# Reading a nanobody interface on a SpoVT-AbrB domain

A histidine near the C-terminus, able both to hydrogen bond and to offer a flat ring for packing, sits beside a hydrophobic patch of strands on this target, a SpoVT-AbrB domain-containing protein from the Asgard group. The binder is a 116-residue nanobody. All structures and binding outcomes here are computer predictions, not measurements.

Target sequence: MNKEQILRSTLNLNIIENHNLLYFNIPKEIVQKLALTANDLLEYDVRENLFFFRKKGSQSKPKKIQHNIFSGLQVERNVTRNNTVLRTNLPKEVAQPLAIKKGDKVEIIFDGKVIVGHKKL

Starting nanobody: QVQLVESGGGLVRTGGSLRLSCAASGSTLGIVTYKWYRQAPGLQREWIATIYFNGRIQYASSVEGRFTGSRENEETVYLYLNNLEPEDTAVYYCEVFTFADYEDYWGQGTQVTVSS

Computed backbone of the complex, before any changes:
């Protein structure tokens, strides 16, 4: 069994602003583990004081027909290339409920598939 | 698919204490959040505590100071019930939310009965 699939990584994101939109550079560990490339889609949601995102289409099975009452929000953003790094938007639908602004530090936990994050105080 | 089993309920006198356990099994959980609820006969289910993946715990005001949550590992959480009163009599439920599946899973509950 590959031990790397069990380990979590704690990482920090710096929130950048460009043209009144928020962005962050995607850590190389996440890029490599998820095999991210430009134009891949990341899907986001907010749950309480946390947000999460994952690579769209990485699930092995469709969800069952069950009511998922957490959120009706369908927020997706492209991965883009900025020079040698991959970057993506932090959607307003995530940033506003969590009061995340440019220059804030965001701590994320990455388990090899999903990223869950929160604003550092 | 995740299965939850609560345990540790029982009969206790007023002022007594119990430790409830919630054990998750069935698949790799990944990042999860646990919640405790209780439901007394004839009443709506009441949120008691949330145990976040980062160790932070939030309590309902009705139990703060008397109940303490803890997280042993990703598969096991506890709820310590102290200074129990007859009004705490209920079935106590554990819920786990998995970010990997974006799904909630529930246990069948464990009965706590507090006698005078």
């Amino acid at each position: 069994m590959n031990k790397e699939q069990i380990l979590r990584s704690t990482l920090n994101l710096n929130i950048i602003e460009n043209h009144n939109l928020l962005y962050f550079n995607i850590p190389k560990e996440i890029v490599q583990k998820l095999a991210l490339t430009a134009n891949d889609l990341l899907e986001y949601d907010v749950r309480e004081n946390l947000f999460f995102f994952r690579k769209k289409g990485s699930q092995s099975k469709p969800k069952k027909i069950q009511h998922n009452i957490f959120s009706g929000l369908q927020v997706e953003r492209n991965v883009t290339r900025n020079n040698t790094v991959l970057r993506t938007n932090l959607p307003k639908e995530v940033a506003q409920p969590l009061a995340i602004k440019k220059g804030d530090k965001v701590e994320i936990i990455f388990d090899g598939k999903v990223i869950v994050g929160h604003k550092k105080l | 698919q995740v299965q939850l089993v609560e345990s540790g309920g029982g009969l206790v006198r007023t002022g007594g204490s119990l430790r409830l356990s919630c054990a998750a099994s069935g698949s790799t959980l990944g990042i999860v959040t646990y919640k405790w609820y209780r439901q007394a006969p004839g009443l709506q289910r009441e949120w008691i505590a949330t145990i976040y993946f980062n160790g932070r715990i939030q309590y309902a005001s009705s139990v703060e100071g008397r109940f303490t949550g803890s997280r042993e590992n990703e598969e096991t959480v506890y709820l310590y019930l102290n200074n129990l009163e007859p009004e705490d009599t209920a079935v106590y439920y554990c819920e786990v939310f998995t970010f990997a599946d974006y799904e909630d899973y529930w246990g069948q509950g464990t009965q706590v009965t507090v006698s005078s």

Numbering runs sequentially along each chain, not by an antibody scheme. Every change is in the binder, and each mutant is compared with the parent sequence, the best design up to that point.

## The strand face and its edges

Does the N54S, F99V mutant lose affinity for the target?

Prediction: No, it gains affinity. In CDR2, Asn54 only grazes target His118, whereas serine packs against it and forms a hydrogen bond. In CDR3, the smaller Val99 keeps target Phe52 and trades Leu50 and Val116 for Asp111. The binder shifts, bringing its Val32 onto target Val116. This mutant cannot separate the two effects, and both changes enter the parent sequence.

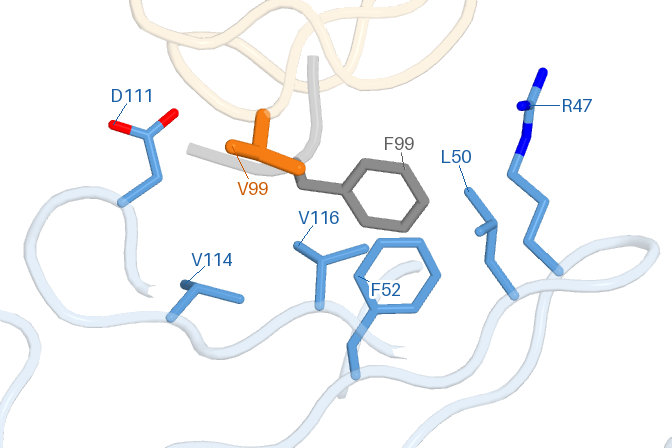
F99V near target Leu50, Phe52, Asp111 and Val116, with the old side chain gray, the new one orange and target residues blue. Each close-up shows one of several predicted models, with close polar atoms joined by dashes; only those that persist from model to model count as bonds in the text.

How does T33M affect binding strength?

Prediction: Binding strength increases greatly. Thr33 in CDR1 hardly reaches target Leu50, while methionine packs against Leu50, Arg47 and Glu48. Its long, flexible side chain probably fills space along the leucine and the carbon stems of the charged residues. The pose adjusts, adding hydrogen bonds from binder Arg56 to target His118 and binder Tyr102 to target Gln59. Met33 is carried forward.

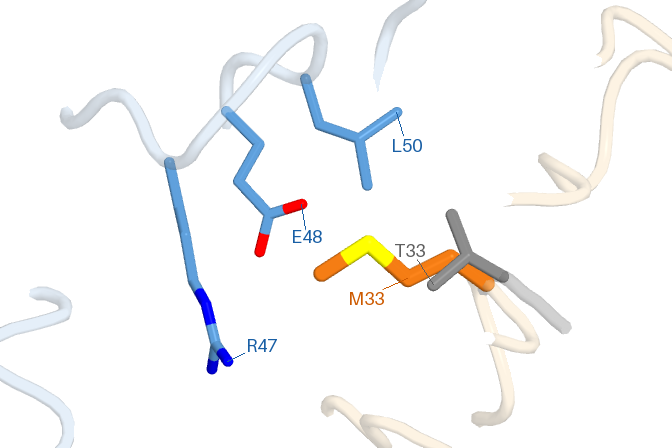
T33M with target Arg47, Glu48 and Leu50.

Is the Y52N, F53Y, S54R, A100I mutant a tighter or a looser binder than the parent sequence?

Prediction: Much looser. Tyr52 in CDR2 hydrogen bonds to target Asn49 and packs on Leu50 and His118, contacts that asparagine largely gives up. Tyr53 hydrogen bonds to target His118 but covers less of the strands than phenylalanine. Arg54 forms a salt bridge with target Glu107, and Ile100 reaches target Ile6. Lost aromatic packing may outweigh these gains, though four changes and a shifted pose obscure the cause. None is kept.

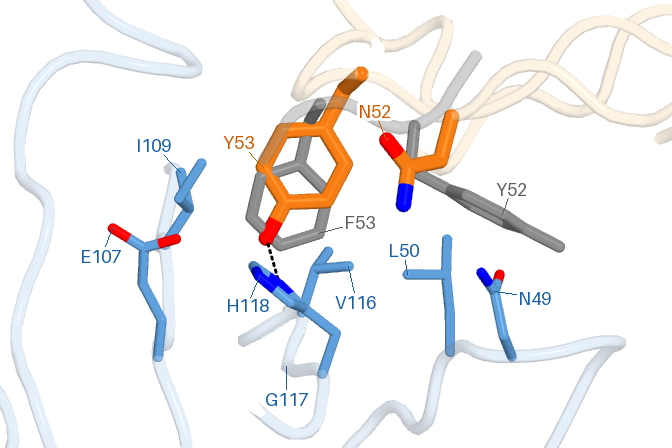
F53Y and Y52N with target Asn49, Leu50, Ile109, Val116 and His118.

Does the G30I, Y102I mutant give up affinity?

Prediction: Yes, affinity is lost. Gly30 in CDR1 has no steady contact, and isoleucine there reaches target Ile6, Ile109 and Asp111. In CDR3, however, Tyr102 packs on target Pro62, Ile69, Phe70 and Val114 and hydrogen bonds to Gln59, while Ile102 merely brushes His67. Either change could be responsible, and the parent sequence stands.

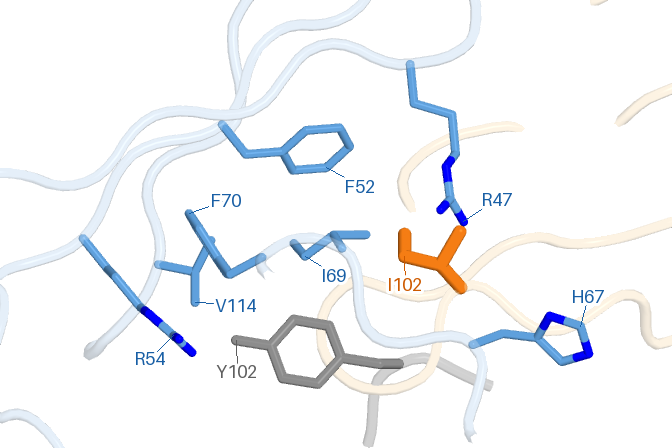
Y102I near target His67, Ile69, Phe70 and Val114.

## CDR2 and the surface around target His118

What does S54N do to binding strength?

Prediction: Binding strength decreases. Asparagine keeps the hydrogen bond to target His118 and adds one to Glu107. Elsewhere, though, binder Arg56 loses its bond to His118, binder Tyr102 its bond to target Gln59, and binder Val99 its packing on target Val116. This lone reversal supports keeping serine, which perhaps bonds to the histidine without disturbing its neighbors.

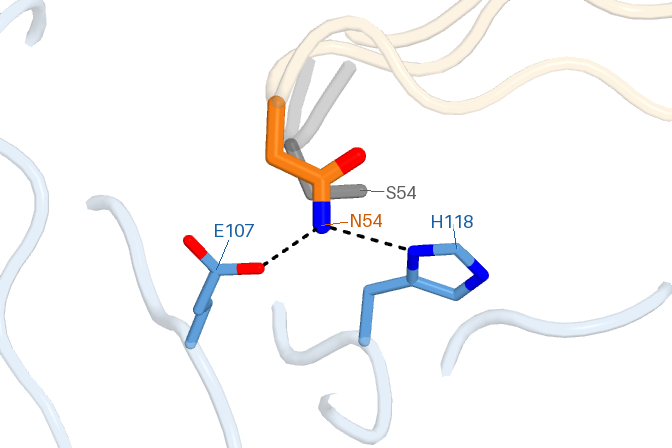
S54N with target Glu107 and His118.

Does the G30S, F53W mutant bind more tightly or more loosely?

Prediction: More loosely. Ser30 only skims target Asp111. Trp53 touches the same target residues as phenylalanine: Leu50, Glu107 to Ile109, and Val116 to His118. Meanwhile binder Met33 leaves target Arg47, and binder Tyr52 stops packing on target Asn49. The larger ring may push its neighbors out of place, but the serine could also contribute. Both are dropped.

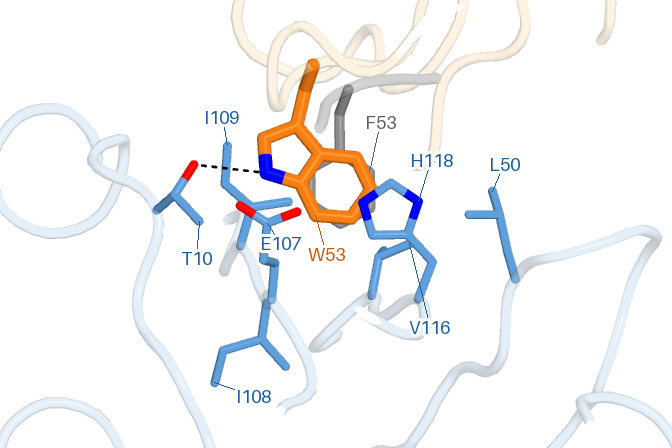
F53W among target Leu50, Glu107, Ile108, Ile109, Val116 and His118.

Is affinity lost in the T28N, Y52W mutant?

Prediction: Yes, a great deal. Position 28 in CDR1 has no steady contact as either residue. Trp52 still packs on target Asn49, Leu50 and His118, but loses the tyrosine's hydrogen bond to Asn49. The pose shifts, taking binder Val32 off target Leu50 and Val116, and binder Met33 off target Arg47. The bulkier ring is the likelier cause, though it is not tested alone. Neither change stays.

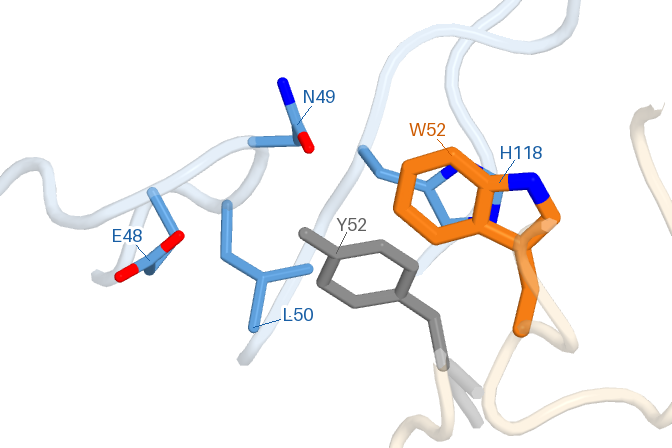
Y52W with target Glu48, Asn49, Leu50 and His118.

What is the impact of R56S on binding strength?

Prediction: Binding strength falls. Arg56 in CDR2 hydrogen bonds to target His118 and packs on it and Leu121. Serine keeps Leu121 but bonds to Glu107 instead. As the binder shifts, its Met33 loses target Arg47 and Glu48. A side chain long enough to lie against His118 seems to help hold the pose, and arginine remains.

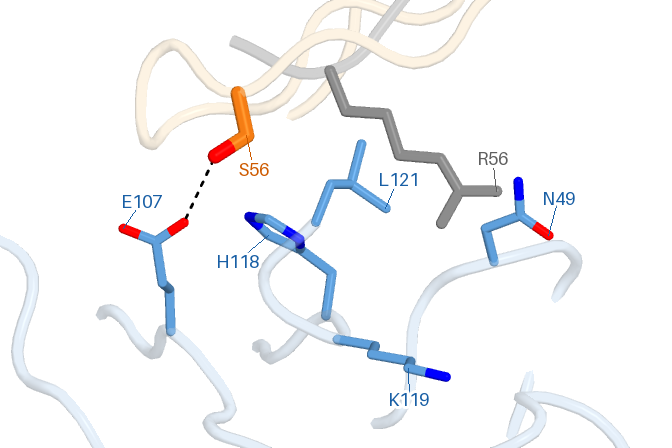
R56S near target Glu107, His118 and Leu121.

Relative to the parent sequence, is the L29S, Y34W, R56Q, Q58E mutant tighter or looser?

Prediction: Tighter. Gln56 preserves packing on target His118 and Leu121 and hydrogen bonds to the Lys119 backbone instead of His118. Removing a positive charge near target lysines may also help. In CDR1, Ser29 gains a backbone hydrogen bond to target Arg8, where leucine had no steady contact; position 34 has none before or after. Glu58 retains glutamine's bond to target Asn49. All four changes are carried forward, sharing the credit.

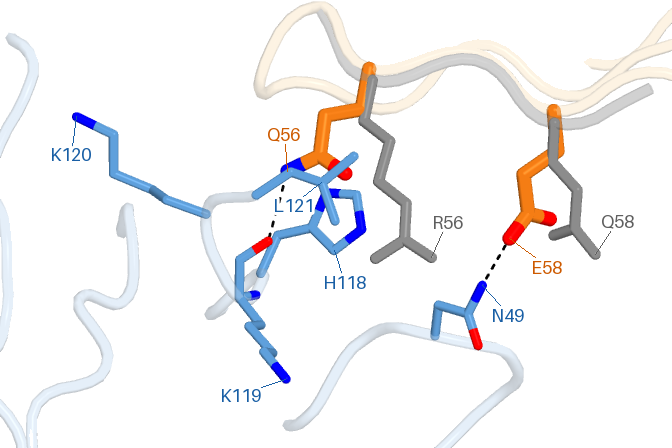
R56Q and Q58E with target Asn49, His118, Lys119 and Leu121.

Does the S54D, Q56E mutant lose affinity?

Prediction: Yes, the loss is large. Asp54 still hydrogen bonds to target His118 but places a negative charge beside Glu107. Glu56 keeps its packing yet loses the bond to the target Lys119 backbone, perhaps because a carboxylate cannot donate a hydrogen bond as an amide can. Repulsion and the missing bond are both plausible costs, and the mutant is set aside.

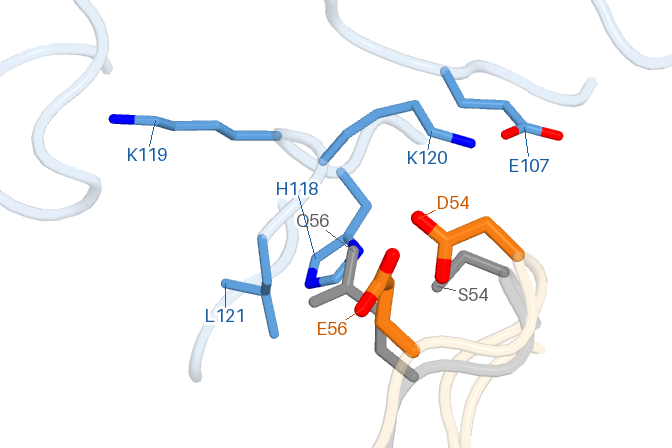
Q56E and S54D with target Glu107, His118, Lys119 and Leu121.

## CDR3 and its neighboring loops

How does Y102W alter binding strength?

Prediction: Binding strength is essentially unaffected. Tryptophan keeps the tyrosine's packing on target Ile69, Phe70 and Val114 and adds Phe52, while binder Phe97 loses target Ile69. This patch appears to accept a larger ring without rewarding it, so tyrosine stays.

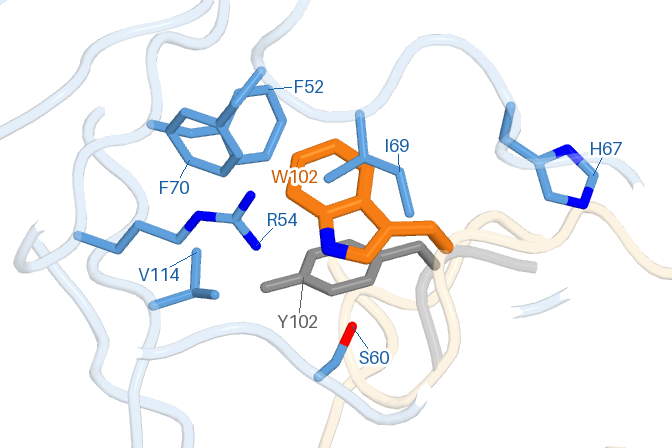
Y102W with target Phe52, Ile69, Phe70 and Val114.

Is the S54R, F97L, E103D, D104N mutant a tighter or a looser binder?

Prediction: Far looser. Arg54 abandons target His118 for Glu107 and the Ser9 backbone. In CDR3, Leu97 loses the firm packing of phenylalanine on target Arg47, Phe52 and Ile69. Asn104 exchanges a salt bridge with target Arg47 for a hydrogen bond to Glu48, and position 103 remains marginal. The pose moves, and several anchors fail together, so no single change can be blamed. All are discarded.

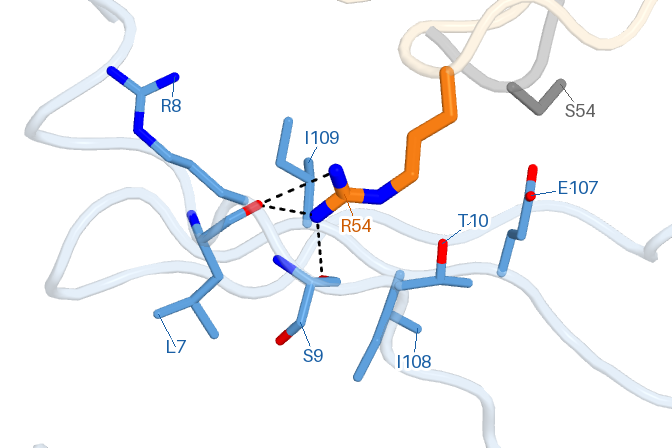
S54R near target Arg8, Ser9, Thr10 and Glu107.

Does affinity drop in the V32I, Q56Y, E103Y, D104W mutant?

Prediction: Yes, sharply. Ile32 keeps target Ile109 and Val116 but loses Leu50. Tyr56 adds packing on target Lys120, with its backbone bond moving from Lys119 to Leu121, and Tyr103 reaches target Gln66. Trp104 packs on target Arg47, Glu48 and Phe52 but forfeits the salt bridge. In the shifted pose, binder Met33 loses Arg47 and Glu48, suggesting that the added bulk displaces useful contacts. The parent sequence is retained.

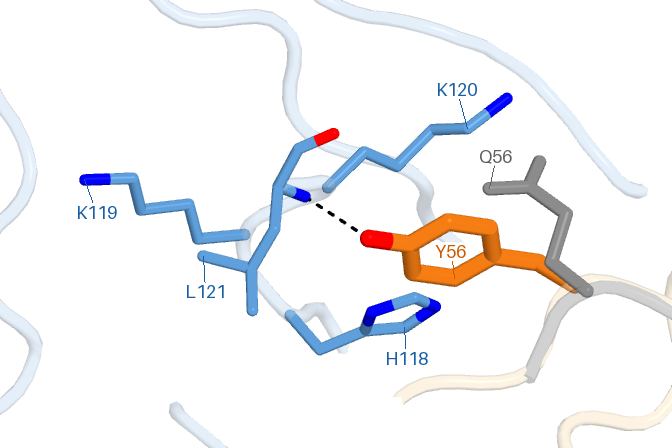
Q56Y with target His118, Lys119, Lys120 and Leu121, the old binder laid onto the new pose.

## The hydrophobic surface from Leu50 to Phe70 on the target

What effect do G30A and V32M have on binding strength?

Prediction: Binding strength decreases. Gly30 lightly touches target Ile6, and alanine makes no steady contact. Val32 in CDR1 spans target Leu50, Ile109 and Val116, whereas methionine misses Leu50. Binder Glu74, in the framework, also stops packing on target Arg8. Compact valine may fit this spot better, although the alanine's role is unresolved. Neither is adopted.

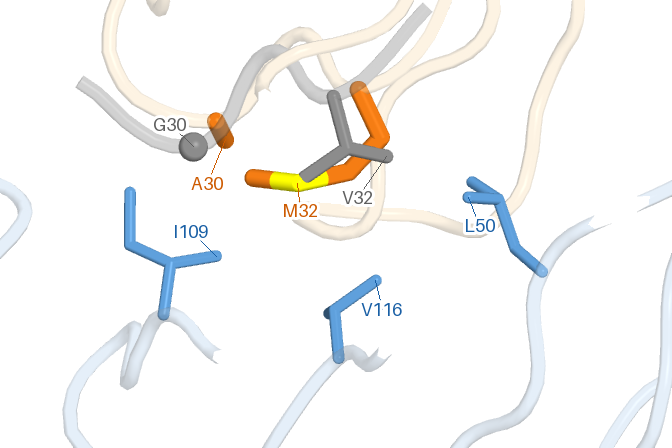
V32M and G30A with target Leu50, Ile109 and Val116.

With Y102I alone, is binding tighter or looser?

Prediction: Neither; affinity roughly matches the parent sequence. Isoleucine keeps target Ile69, gives up Phe70 and Val114, and gains a backbone hydrogen bond to His67. Binder Val99 takes over the Val114 contact, which may compensate. A ring is apparently dispensable here, but tyrosine remains. The earlier G30I, Y102I loss could therefore reflect G30I, or its different parent sequence.

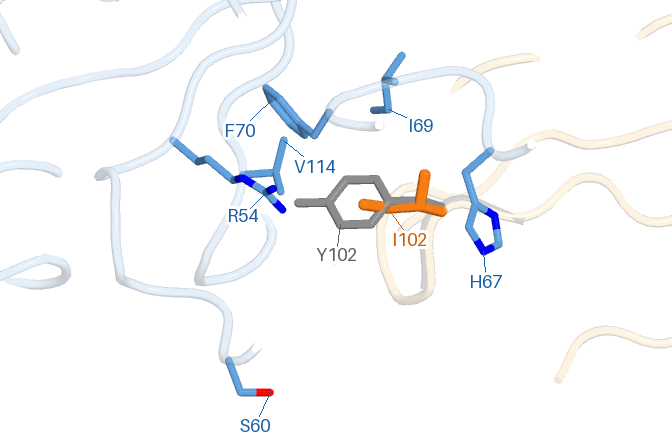
Y102I near target His67, Ile69, Phe70 and Val114.

Does the F53Y, Y102S mutant lose affinity for the target?

Prediction: Yes, it loses much affinity. Tyr53 hydrogen bonds to target His118 and the backbones of Glu107 and Val116, but no longer packs on Glu107, Ile108 or Gly117. Neighboring binder Tyr52 loses His118. Ser102 contacts target Asn68 and Ile69, leaving Phe70 and Val114. New hydrogen bonds seem not to repay the lost packing, whichever change costs more. Both are rejected.

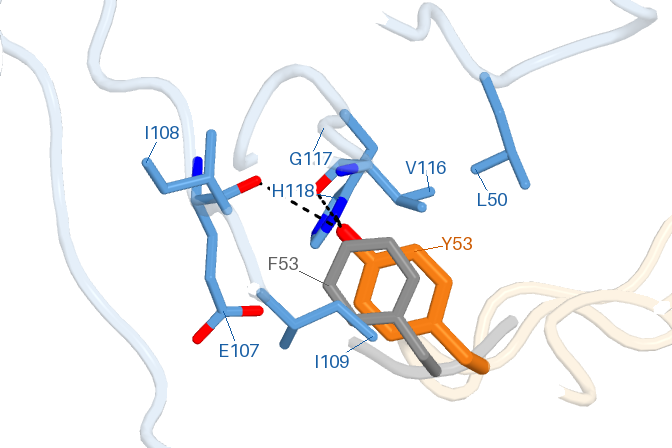
F53Y among target Leu50, Glu107, Ile108, Val116, Gly117 and His118.

How do V32M and S54G together affect binding strength?

Prediction: Binding strength decreases greatly. Met32 again misses target Leu50. Gly54 has no hydroxyl to bond with target His118 and only grazes Glu107. Binder Phe53 also loses Leu50, and binder Met33 leaves target Arg47 and Glu48. The drop exceeds that of G30A with V32M, which is consistent with a cost from removing the serine. The parent sequence holds.

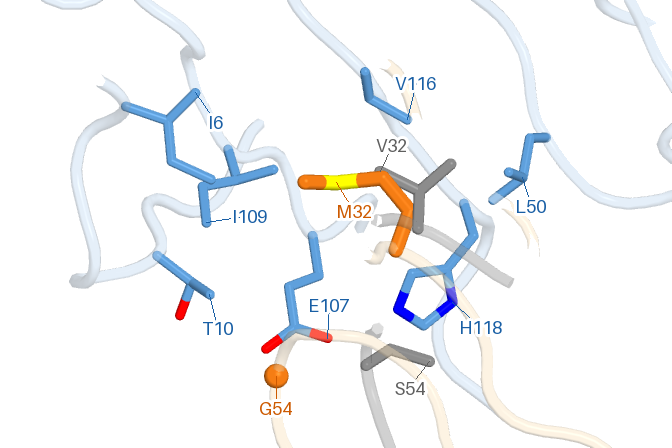
V32M and S54G with target Leu50, Glu107, Ile109, Val116 and His118.

## The whole interface

The best design overall carries L29S, T33M, Y34W, N54S, R56Q, Q58E and F99V. It is predicted to bind far better than the starting nanobody, with a confidently modelled interface.

Final nanobody: QVQLVESGGGLVRTGGSLRLSCAASGSTSGIVMWKWYRQAPGLQREWIATIYFSGQIEYASSVEGRFTGSRENEETVYLYLNNLEPEDTAVYYCEVFTVADYEDYWGQGTQVTVSS

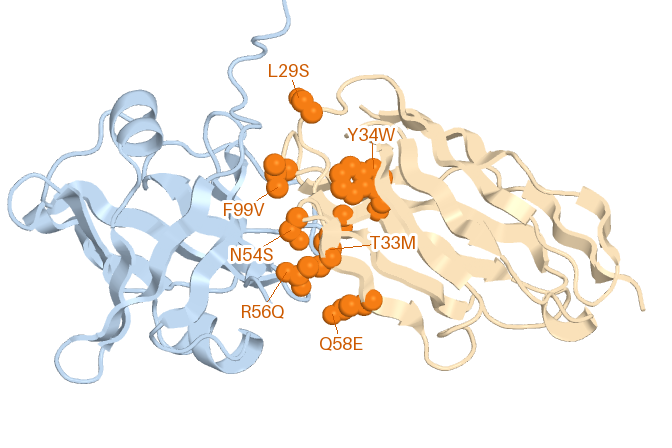
The final complex, with the target pale blue, the binder pale orange and side chains that differ from the start as orange spheres.

The predictions favor close hydrophobic packing around target Leu50, Ile109 and Val116, supplied by binder Val32 and Phe53. Binder Met33 extends that packing to target Arg47 and Glu48 and is the clearest single gain.

Around target His118, they favor binder Tyr52, which also bonds to target Asn49, a small hydroxyl at binder position 54, and a long, neutral hydrogen bond donor such as glutamine at 56. In CDR3, the favored design sets Phe97 and Val99 against target Phe52 and pairs Asp104 with target Arg47. Binder position 102 tolerates tyrosine, tryptophan or isoleucine.

The predictions disfavor shortening binder residue 56 to serine and replacing Ser54, including with an acid beside target Glu107. Mutants that enlarge binder residue 32, swap the rings at 52 or 53, or remove the Asp104 salt bridge also fare worse, though each contains other changes. Above all, avoid adding a contact at the expense of the packing already in place.